A lysine on an exposed strand is the most distinctive residue of this site on ferrous iron transport protein A from Proteocatella. It offers a charged tip, a long aliphatic stem and an accessible backbone, and both chains of the starting antibody Fv converge on it.

The target sequence is: MPLSMAATNNEVTVMDFRGNSSVTRRLNELGLVKGTRIKVIQGSRNGSMLIKVLNSKLVINLSTAHGVIVA

The starting Fv is: VH: EVKLDETGGGLVQPGRPMKLSCVASGFTFDPIFYNWVRQSPEKGLEWVAQILGSDFRPETYYSDSVKGRFTISRDDSKSSVYLQMNNLRAEDMGIYYCTSINEESVYWGQGTLVTVSA VL: DVVMTQTPLSLPVSLGDQASISCRSSQSLNPYNFFSAPHWYLQKPGQSPKLLIYKVSNRFSGVPDRFSGSGSGTDFTLKISRVEAEDLGVYFCSQFNADSWTFGGGTKLEIK

Predicted complex (target, then binder):
């Protein structure tokens, strides 16, 4: 499922990416690689998500999160 | 212009409480986090507490040195962030800064002095 | 916790000199994520800290181009190409992790 649809307080794993190679590279630079576990902390009122990746927080907009496939 | 105004510092006896306030204004986008950071000659800059901004539910985080004694909170209707400090100790002395963090920005207030003296 | 170690503690210079300040982290930092990457601050005498450089090398608004940042992994450097009187003060590096915010011990830039 897309990361944008993952429930809060759930842990999910990155499975694949829908975007082009440049978008995928940027996501990989942020720590979103296949097999990475993500904790969804909260969605914001203005269309972003706060997530935990490794030992860091990350803010990602929902349109970008939609391109990250998780399980 | 982003502005963070801390108030509430002063002289307090050990074991007593004190409450700091921070009024925030001038943001184009609401901050992702607010923090309190303190500065002393002995320890330099030391992070104290963090709260998520008004676009999120107010989840809080604390340094180990203040857990159980300090509480960070906010009041969105007043654009304010607070630090309730209970059971103050000598090692809590310093200048306390309110900070706001967004993607690509960190702003600091001017600070309020907390002195803990018998 | 991630420890940030700054060197030197004091850096005496003459105006117009180049200055270089080092910050080393105890863990590798991600330069692409604001909530992992190192950031630099200047605290001028009598003032609060102000953001100077974010995510290793990006100058914050209003920061002159004589300030530059570089580095990767655990080793990061702030350089001032020509020191001016307004550059004097204490420089700090910092980084965020999931549950904390940690600072270097500071470097005092001062006139010889």
């Amino acid at each position: 499922m897309p990361l944008s649809m993952a429930a809060t307080n759930n842990e999910v794993t990155v499975m694949d990416f829908r975007g082009n190679s440049s978008v995928t590279r940027r996501l990989n630079e942020l720590g979103l690689v296949k097999g990475t576990r993500i904790k969804v902390i909260q969605g914001s009122r203005n269309g972003s998500m706060l997530i935990k990746v490794l030992n860091s927080k990350l803010v990602i907009n929902l349109s970008t999160a939609h391109g990250v496939i998780v399980a | 212009e982003v502005k963070l105004d801390e108030t509430g510092g002063g002289l307090v006896q050990p074991g007593r409480p004190m409450k700091l306030s921070c009024v925030a204004s001038g943001f184009t986008f609401d901050p992702i986090f607010y923090n309190w950071v303190r500065q002393s000659p002995e320890k330099g800059l030391e992070w104290v507490a963090q709260i998520l901004g008004s676009d999120f539910r107010p989840e809080t985080y604390y340094s180990d040195s203040v857990k159980g004694r300090f509480t960070i909170s906010r009041d969105d209707s007043k654009s304010s962030v607070y630090l309730q400090m209970n059971n103050l100790r000598a090692e809590d002395m310093g200048i306390y800064y309110c900070t706001s963090i967004n993607e690509e920005s960190v702003y600091w207030g001017q600070g309020t002095l907390v002195t803990v003296s018998a | 916790d991630v420890v940030m170690t700054q060197t030197p503690l004091s850096l005496p210079v003459s105006l117009g000199d180049q200055a270089s300040i080092s910050c080393r982290s105890s863990q590798s930092l991600n330069p692409y994520n604001f909530f992992s990457a190192p950031h630099w601050y200047l605290q001028k005498p009598g003032q609060s800290p102000k953001l100077l450089i974010y995510k290793v090398s990006n100058r914050f608004s209003g920061v002159p181009d004589r300030f530059s940042g570089s580095g990767s992994g655990t080793d990061f450097t702030l350089k001032i190409s020509r020191v001016e009187a307004e550059d004097l003060g204490v420089y700090f590096c910092s980084q965020f992790n999931a549950d904390s915010w940690t600072f270097g011990g500071g470097t005092k830039l001062e006139i010889k």

All structures and effects on binding here are computed, reflecting how a structure predictor rates the interface rather than any measurement. Numbering runs sequentially along each chain and follows no antibody scheme.

The lysine is target K57. Heavy-chain Q50 hydrogen-bonds to it, heavy-chain F33 and Y61 lie against it, and light-chain N33 and A98 add hydrogen bonds involving backbone atoms. To one side, CDR-H2 covers target Q42 through N46 and L50. To the other, CDR-L1 reaches the helix carrying target E29. This Fv is the first baseline, and each variant is built on the current baseline, taking its place only by scoring above it.

Light-chain F96H, in CDR-L3, scores below the baseline. Neither ring has a persistent contact with the target, but nearby light-chain A98 loses its packing against target N55 and its backbone hydrogen bond to target K57. The phenylalanine probably supports the loop in a way that the smaller, more polar histidine cannot.

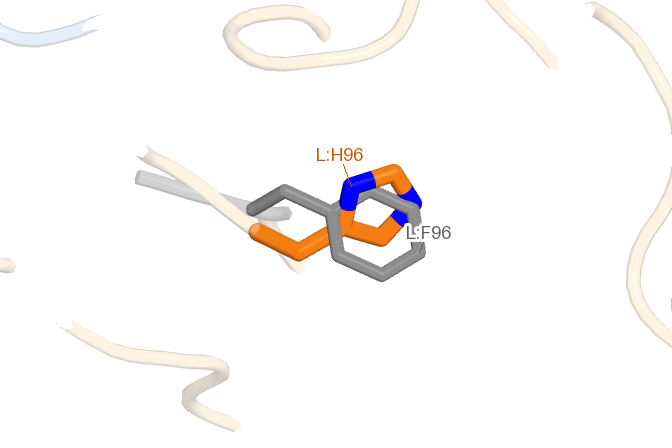
Light-chain F96H, with the old side chain in gray and the new one in orange; target residues, blue in these close-ups, are too distant to appear here. Here and below, any dashes link polar atoms that lie close in one sampled model; the text follows the consensus of the predictions, so the two can differ.

Heavy-chain S54Q, in CDR-H2, leaves predicted affinity essentially unchanged. Both residues hydrogen-bond to target R45 through their own backbone, so the longer side chain appears to add nothing. The baseline keeps its serine.

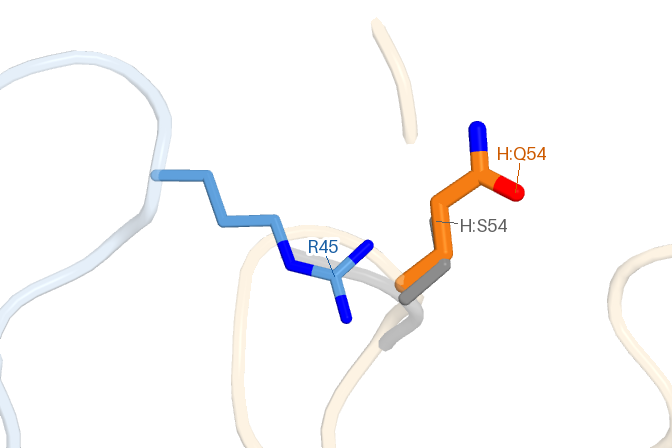
Heavy-chain S54Q beside target R45.

With light-chain Y32N, in CDR-L1, predicted affinity decreases. The asparagine still rests against target E29, as the tyrosine does. A small amide offers less surface than an aromatic ring, which may make the same contact worth less.

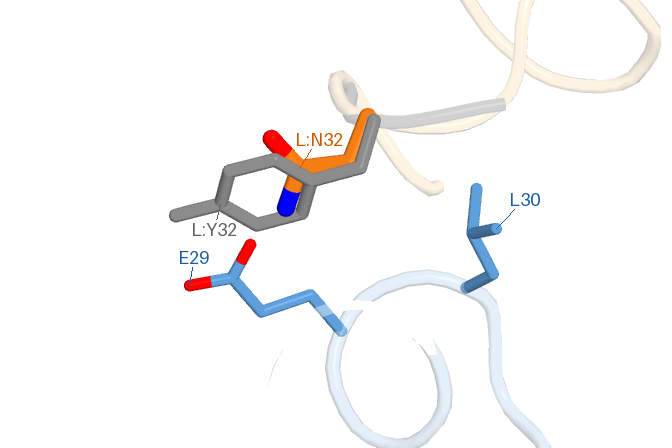
Light-chain Y32N with target E29 and L30.

Light-chain N30Q, in the same loop, scores below the baseline. Either amide hydrogen-bonds to the backbone of target E29, so the contacts alone do not explain the drop. The extra methylene may make that bond harder to accommodate.

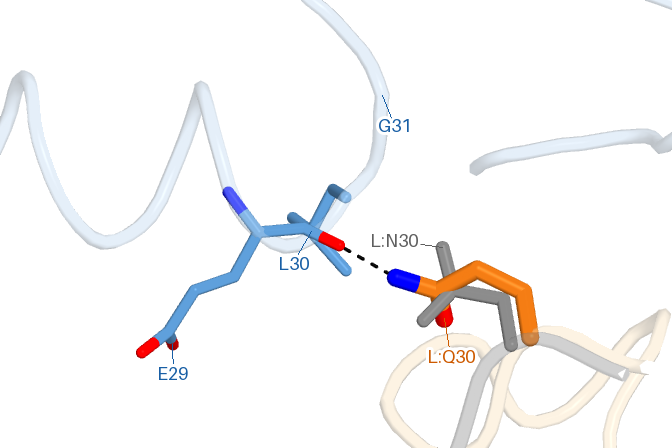
Light-chain N30Q near target E29, L30 and G31.

The replacement light-chain S36L decreases predicted affinity sharply. This CDR-L1 serine only grazes target S56, and with leucine the complex can no longer be modelled reliably. A branched hydrophobic group may be too bulky here, though there is no trustworthy structure in which to check that.

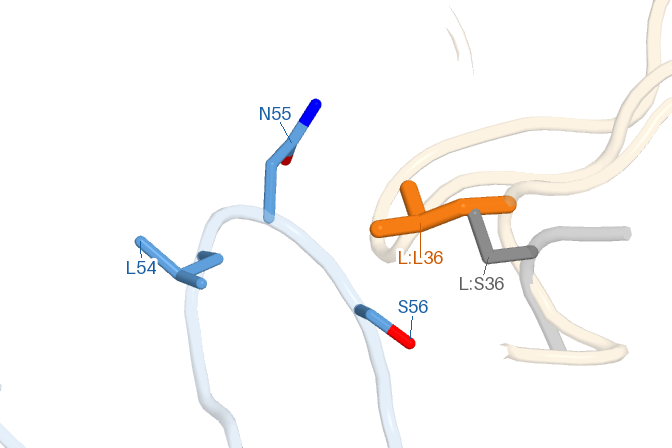
Light-chain S36L with target L54, N55 and S56.

Heavy-chain F33M/D55N scores above the baseline. In CDR-H1, the phenylalanine lies against target L50 and K57, whereas the methionine only brushes K57. In CDR-H2, the asparagine keeps the main-chain hydrogen bond with target R45 and the packing against target N46, but loses the aspartate's hydrogen bond to N46. These thinner contacts do not explain the gain, and neither the flexible methionine nor the neutral amide can be credited alone. Both are carried forward.

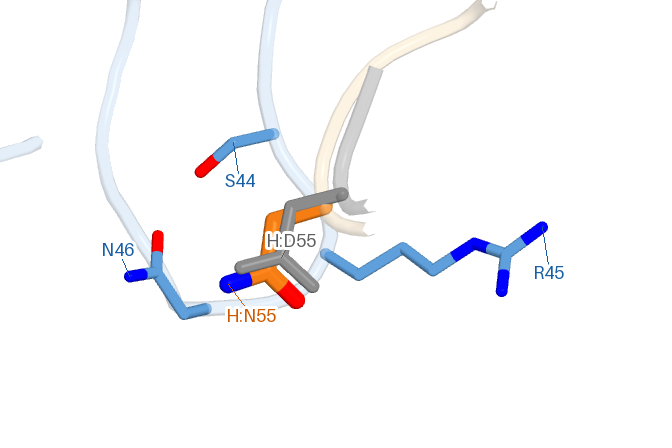
Heavy-chain D55N alongside target S44, R45 and N46.

Light-chain F35W, in CDR-L1, scores far below this new baseline. The phenylalanine sits against target K57. Tryptophan keeps that contact and extends to target V59, while light-chain N97 gains a hydrogen bond to target N55. Nothing in these additions accounts for the loss, although the larger indole may fit poorly among the residues surrounding the lysine.

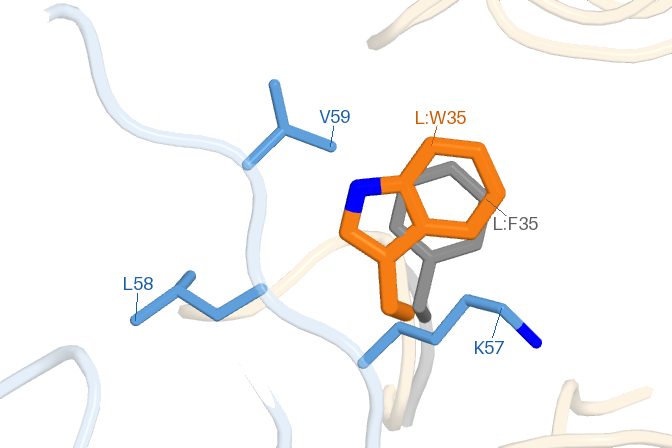
Light-chain F35W with target K57, L58 and V59.

With heavy-chain R57E, in CDR-H2, predicted affinity increases. Glutamate preserves the backbone hydrogen bond and packing with target Q42 and adds a salt bridge to target R45. The backbones of heavy-chain S54 and F56 also pick up hydrogen bonds to that arginine, the former restoring a bond seen at the start. Putting a negative charge where a positive one stood plausibly settles target R45 against the loop, even though it now lies near the like charge of heavy-chain framework residue R74. The replacement joins the baseline.

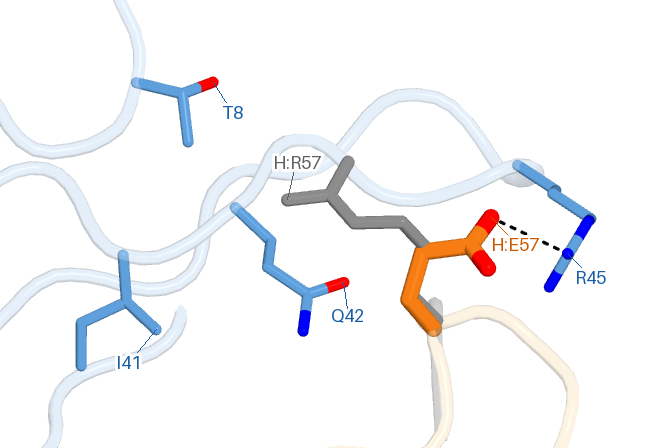
Heavy-chain R57E with target T8, I41, Q42 and R45.

Light-chain N30K brings a large decrease in predicted affinity. The asparagine hydrogen-bonds to the backbone of target E29, but the lysine variant has no dependable docking arrangement. A nearby glutamate is evidently no guarantee that a positive charge will help, and, as with glutamine, length may be the difficulty.

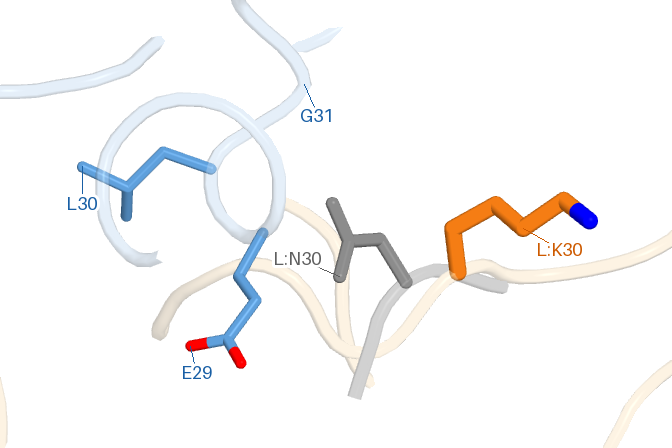
Light-chain N30K beside target E29, L30 and G31.

Heavy-chain I32Y/F56L falls far below the baseline. Beforehand, the CDR-H1 isoleucine contacts target V59, and the CDR-H2 phenylalanine spreads over target Q42, G43, S44 and L50. Afterward, the placement of the Fv is too uncertain to read contacts from. Tyrosine could crowd the valine, or leucine could cover the glycine-centered patch less well than a flat ring, but this variant cannot separate the two.

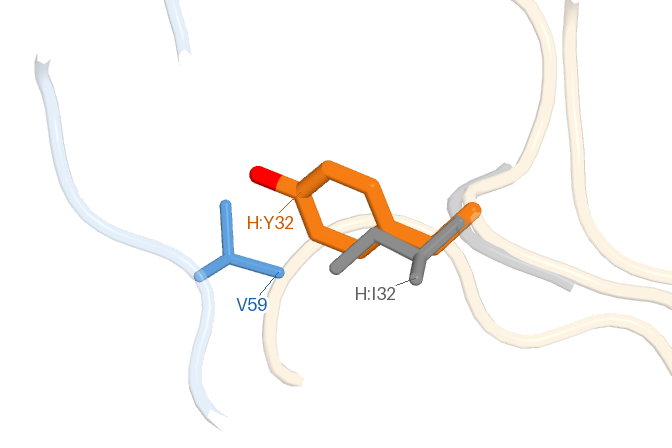
Heavy-chain I32Y near target V59, with the variant superimposed on the earlier design's pose.

For light-chain N97F, in CDR-L3, predicted affinity decreases steeply. The asparagine makes only glancing contact with target N55. Phenylalanine presses against it more fully, but neighboring light-chain A98 loses its packing with target N55 and S56. The ring seems to win its contact at the expense of the loop's close fit to this polar turn.

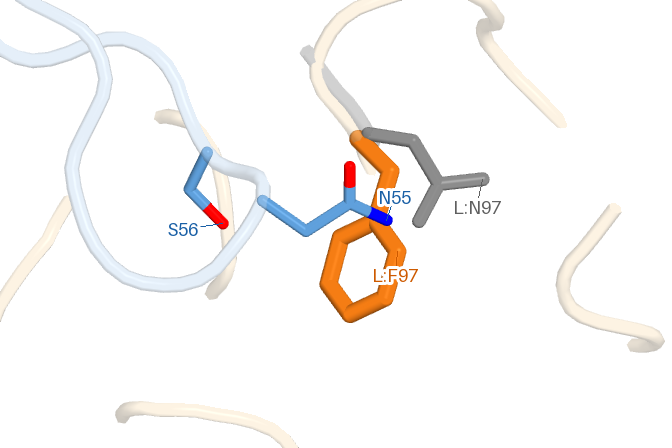
Light-chain N97F with target N55 and S56.

The variant heavy-chain L52F/light-chain F35S scores far below the baseline. The leucine normally meets target L50 and the phenylalanine meets target K57, and with both replaced no reliable complex emerges. Added bulk in CDR-H2 and lost nonpolar surface in CDR-L1 are each plausible causes.

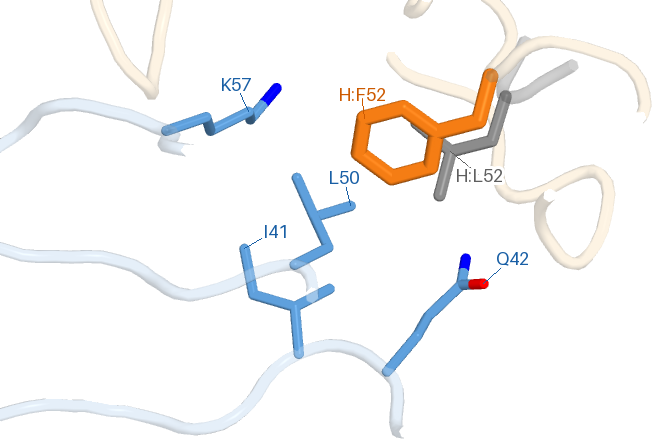
Heavy-chain L52F among target I41, Q42, L50 and K57.

Light-chain N30H decreases predicted affinity greatly. Histidine gives up the hydrogen bond to the backbone of target E29 and leans on target L54 instead, while heavy-chain M33 loses contact with target K57. Glutamine, lysine and histidine are all larger than asparagine, which suggests that this position suits a short hydrogen-bonding side chain.

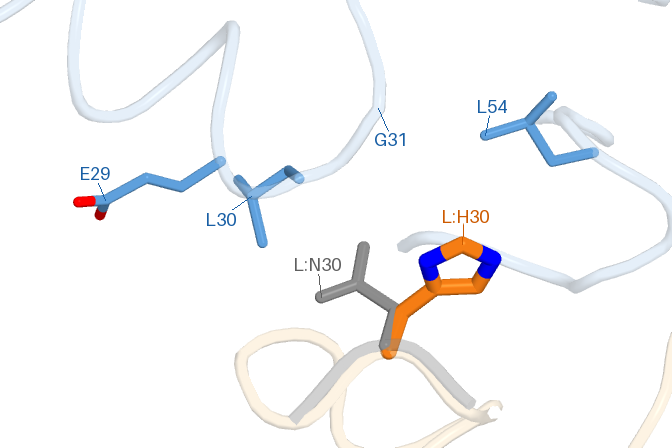
Light-chain N30H with target E29, L30, G31 and L54.

Heavy-chain E59D/light-chain S36T lands far below the baseline. The shortened CDR-H2 acid still hydrogen-bonds to target Q42, and threonine turns the serine's faint contact with target S56 into a hydrogen bond. Light-chain N33 trades its bond to the backbone of target K57 for one to target S56 and packing against target L58. Light-chain N97 gains a bond to target N55, while heavy-chain M33 slips off target K57. The new contacts apparently fail to compensate for a looser hold on the lysine. Crowding at light-chain position 36 would agree with the leucine result, but the aspartate may also contribute.

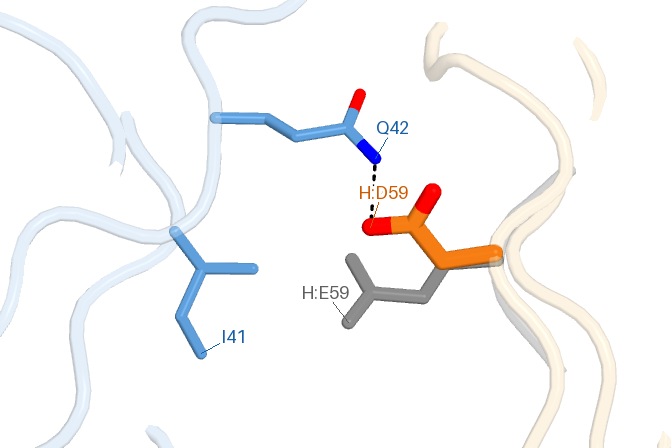
Heavy-chain E59D beside target I41 and Q42.

Heavy-chain F29K, in CDR-H1, increases predicted affinity. Neither residue engages the target consistently, so the contacts offer no explanation. An indirect effect on the loop carrying heavy-chain I32 and M33 is possible. The lysine is kept in the baseline.

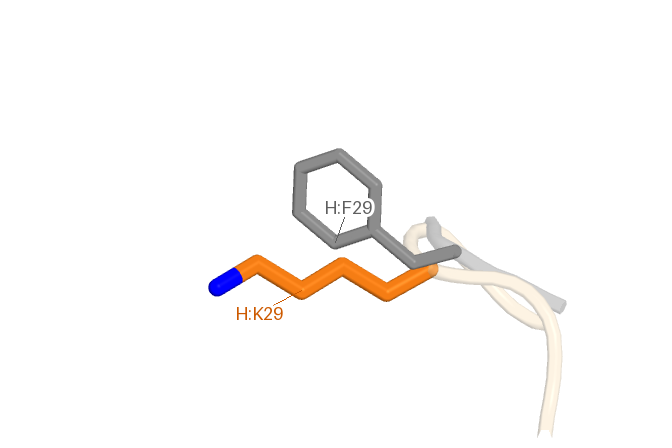
Heavy-chain F29K, with no target residue near enough to be shown.

With heavy-chain F56R/E59R, predicted affinity decreases markedly. Arginine at position 56 keeps none of the ring's contacts, and arginine at 59 merely skims target T8, N9 and I41, where the glutamate skims I41 and Q42. Heavy-chain S54 and N55 lose their backbone bonds to target R45, and the latter also leaves target N46. Light-chain N33 and F35 gain contacts with target L58 and V59, respectively, but CDR-H2 has largely let go. Loss of the ring and added positive charge near target R45 could both be responsible.

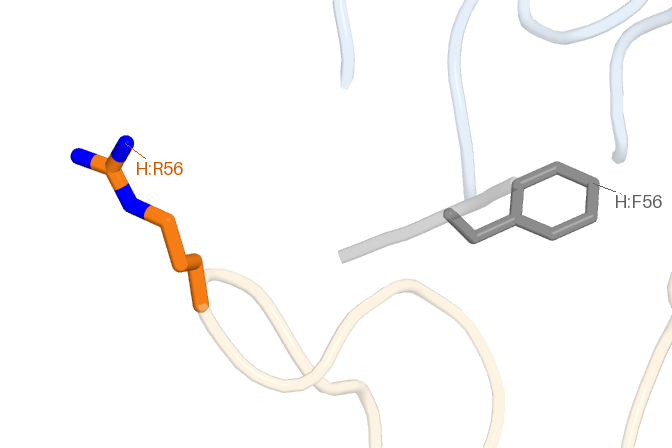
Heavy-chain F56R, with the old binder superimposed on the new pose and no target residue within drawing range.

Light-chain W101E, in CDR-L3, scores below the baseline. Neither side chain maintains a direct contact with the target. Light-chain D99 gains a salt bridge to target K57, yet light-chain A98 loses its packing against target S56. Like light-chain F96, the tryptophan probably helps shape the loop, and the new charge pair does not make up for its removal.

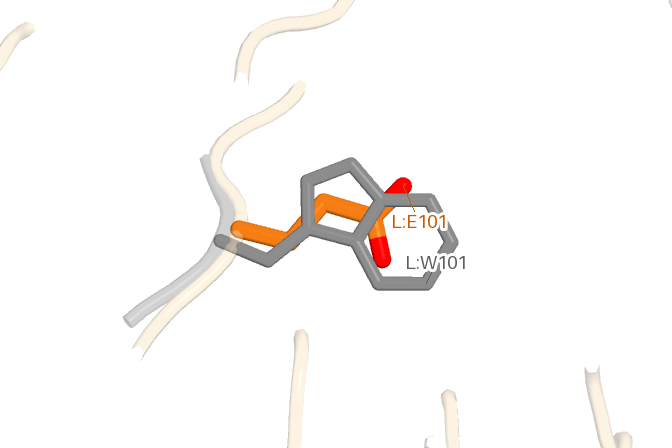
Light-chain W101E, with no target residue close enough to appear.

The best design overall carries heavy-chain F29K/F33M/D55N/R57E and an unchanged light chain. It scores far above the starting Fv, and its interface is modelled with confidence.

Its sequence is: VH: EVKLDETGGGLVQPGRPMKLSCVASGFTKDPIMYNWVRQSPEKGLEWVAQILGSNFEPETYYSDSVKGRFTISRDDSKSSVYLQMNNLRAEDMGIYYCTSINEESVYWGQGTLVTVSA VL: DVVMTQTPLSLPVSLGDQASISCRSSQSLNPYNFFSAPHWYLQKPGQSPKLLIYKVSNRFSGVPDRFSGSGSGTDFTLKISRVEAEDLGVYFCSQFNADSWTFGGGTKLEIK

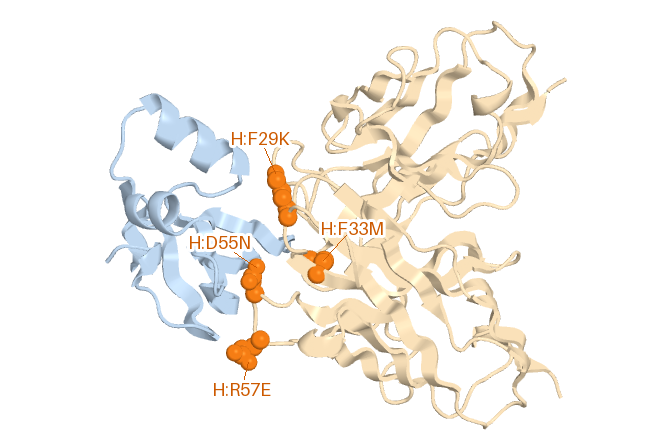
The whole final complex, with the target in pale blue, the binder in pale orange and the side chains that differ from the start as orange spheres.

The predictions favor a binder that encloses target K57 with both polar and nonpolar partners. Heavy-chain Q50 and light-chain N33 and A98 supply hydrogen bonds, while heavy-chain M33 and Y61 and light-chain F35 supply packing, with phenylalanine preferred to tryptophan at that last position. Beside the lysine, heavy-chain I32 and E103 cover target V59, and heavy-chain L52 meets target L50. The favored CDR-H2 has an aromatic ring at position 56, backbone hydrogen bonds to target R45, and an acid at 57 to pair with that arginine. The support for heavy-chain I32, L52 and F56, like that for M33 and N55, comes only from paired replacements, and the benefit of heavy-chain K29 remains unexplained.

On the light chain, the predictions favor a short amide at 30 and an aromatic at 32 against target E29, small polar residues at 36 and 97, and the aromatics at 96 and 101 that appear to hold A98 against the target's turn. They argue against extra bulk in these loops, added positive charge in CDR-H2, and new contacts gained at the cost of the existing fit around target N55, S56 and K57.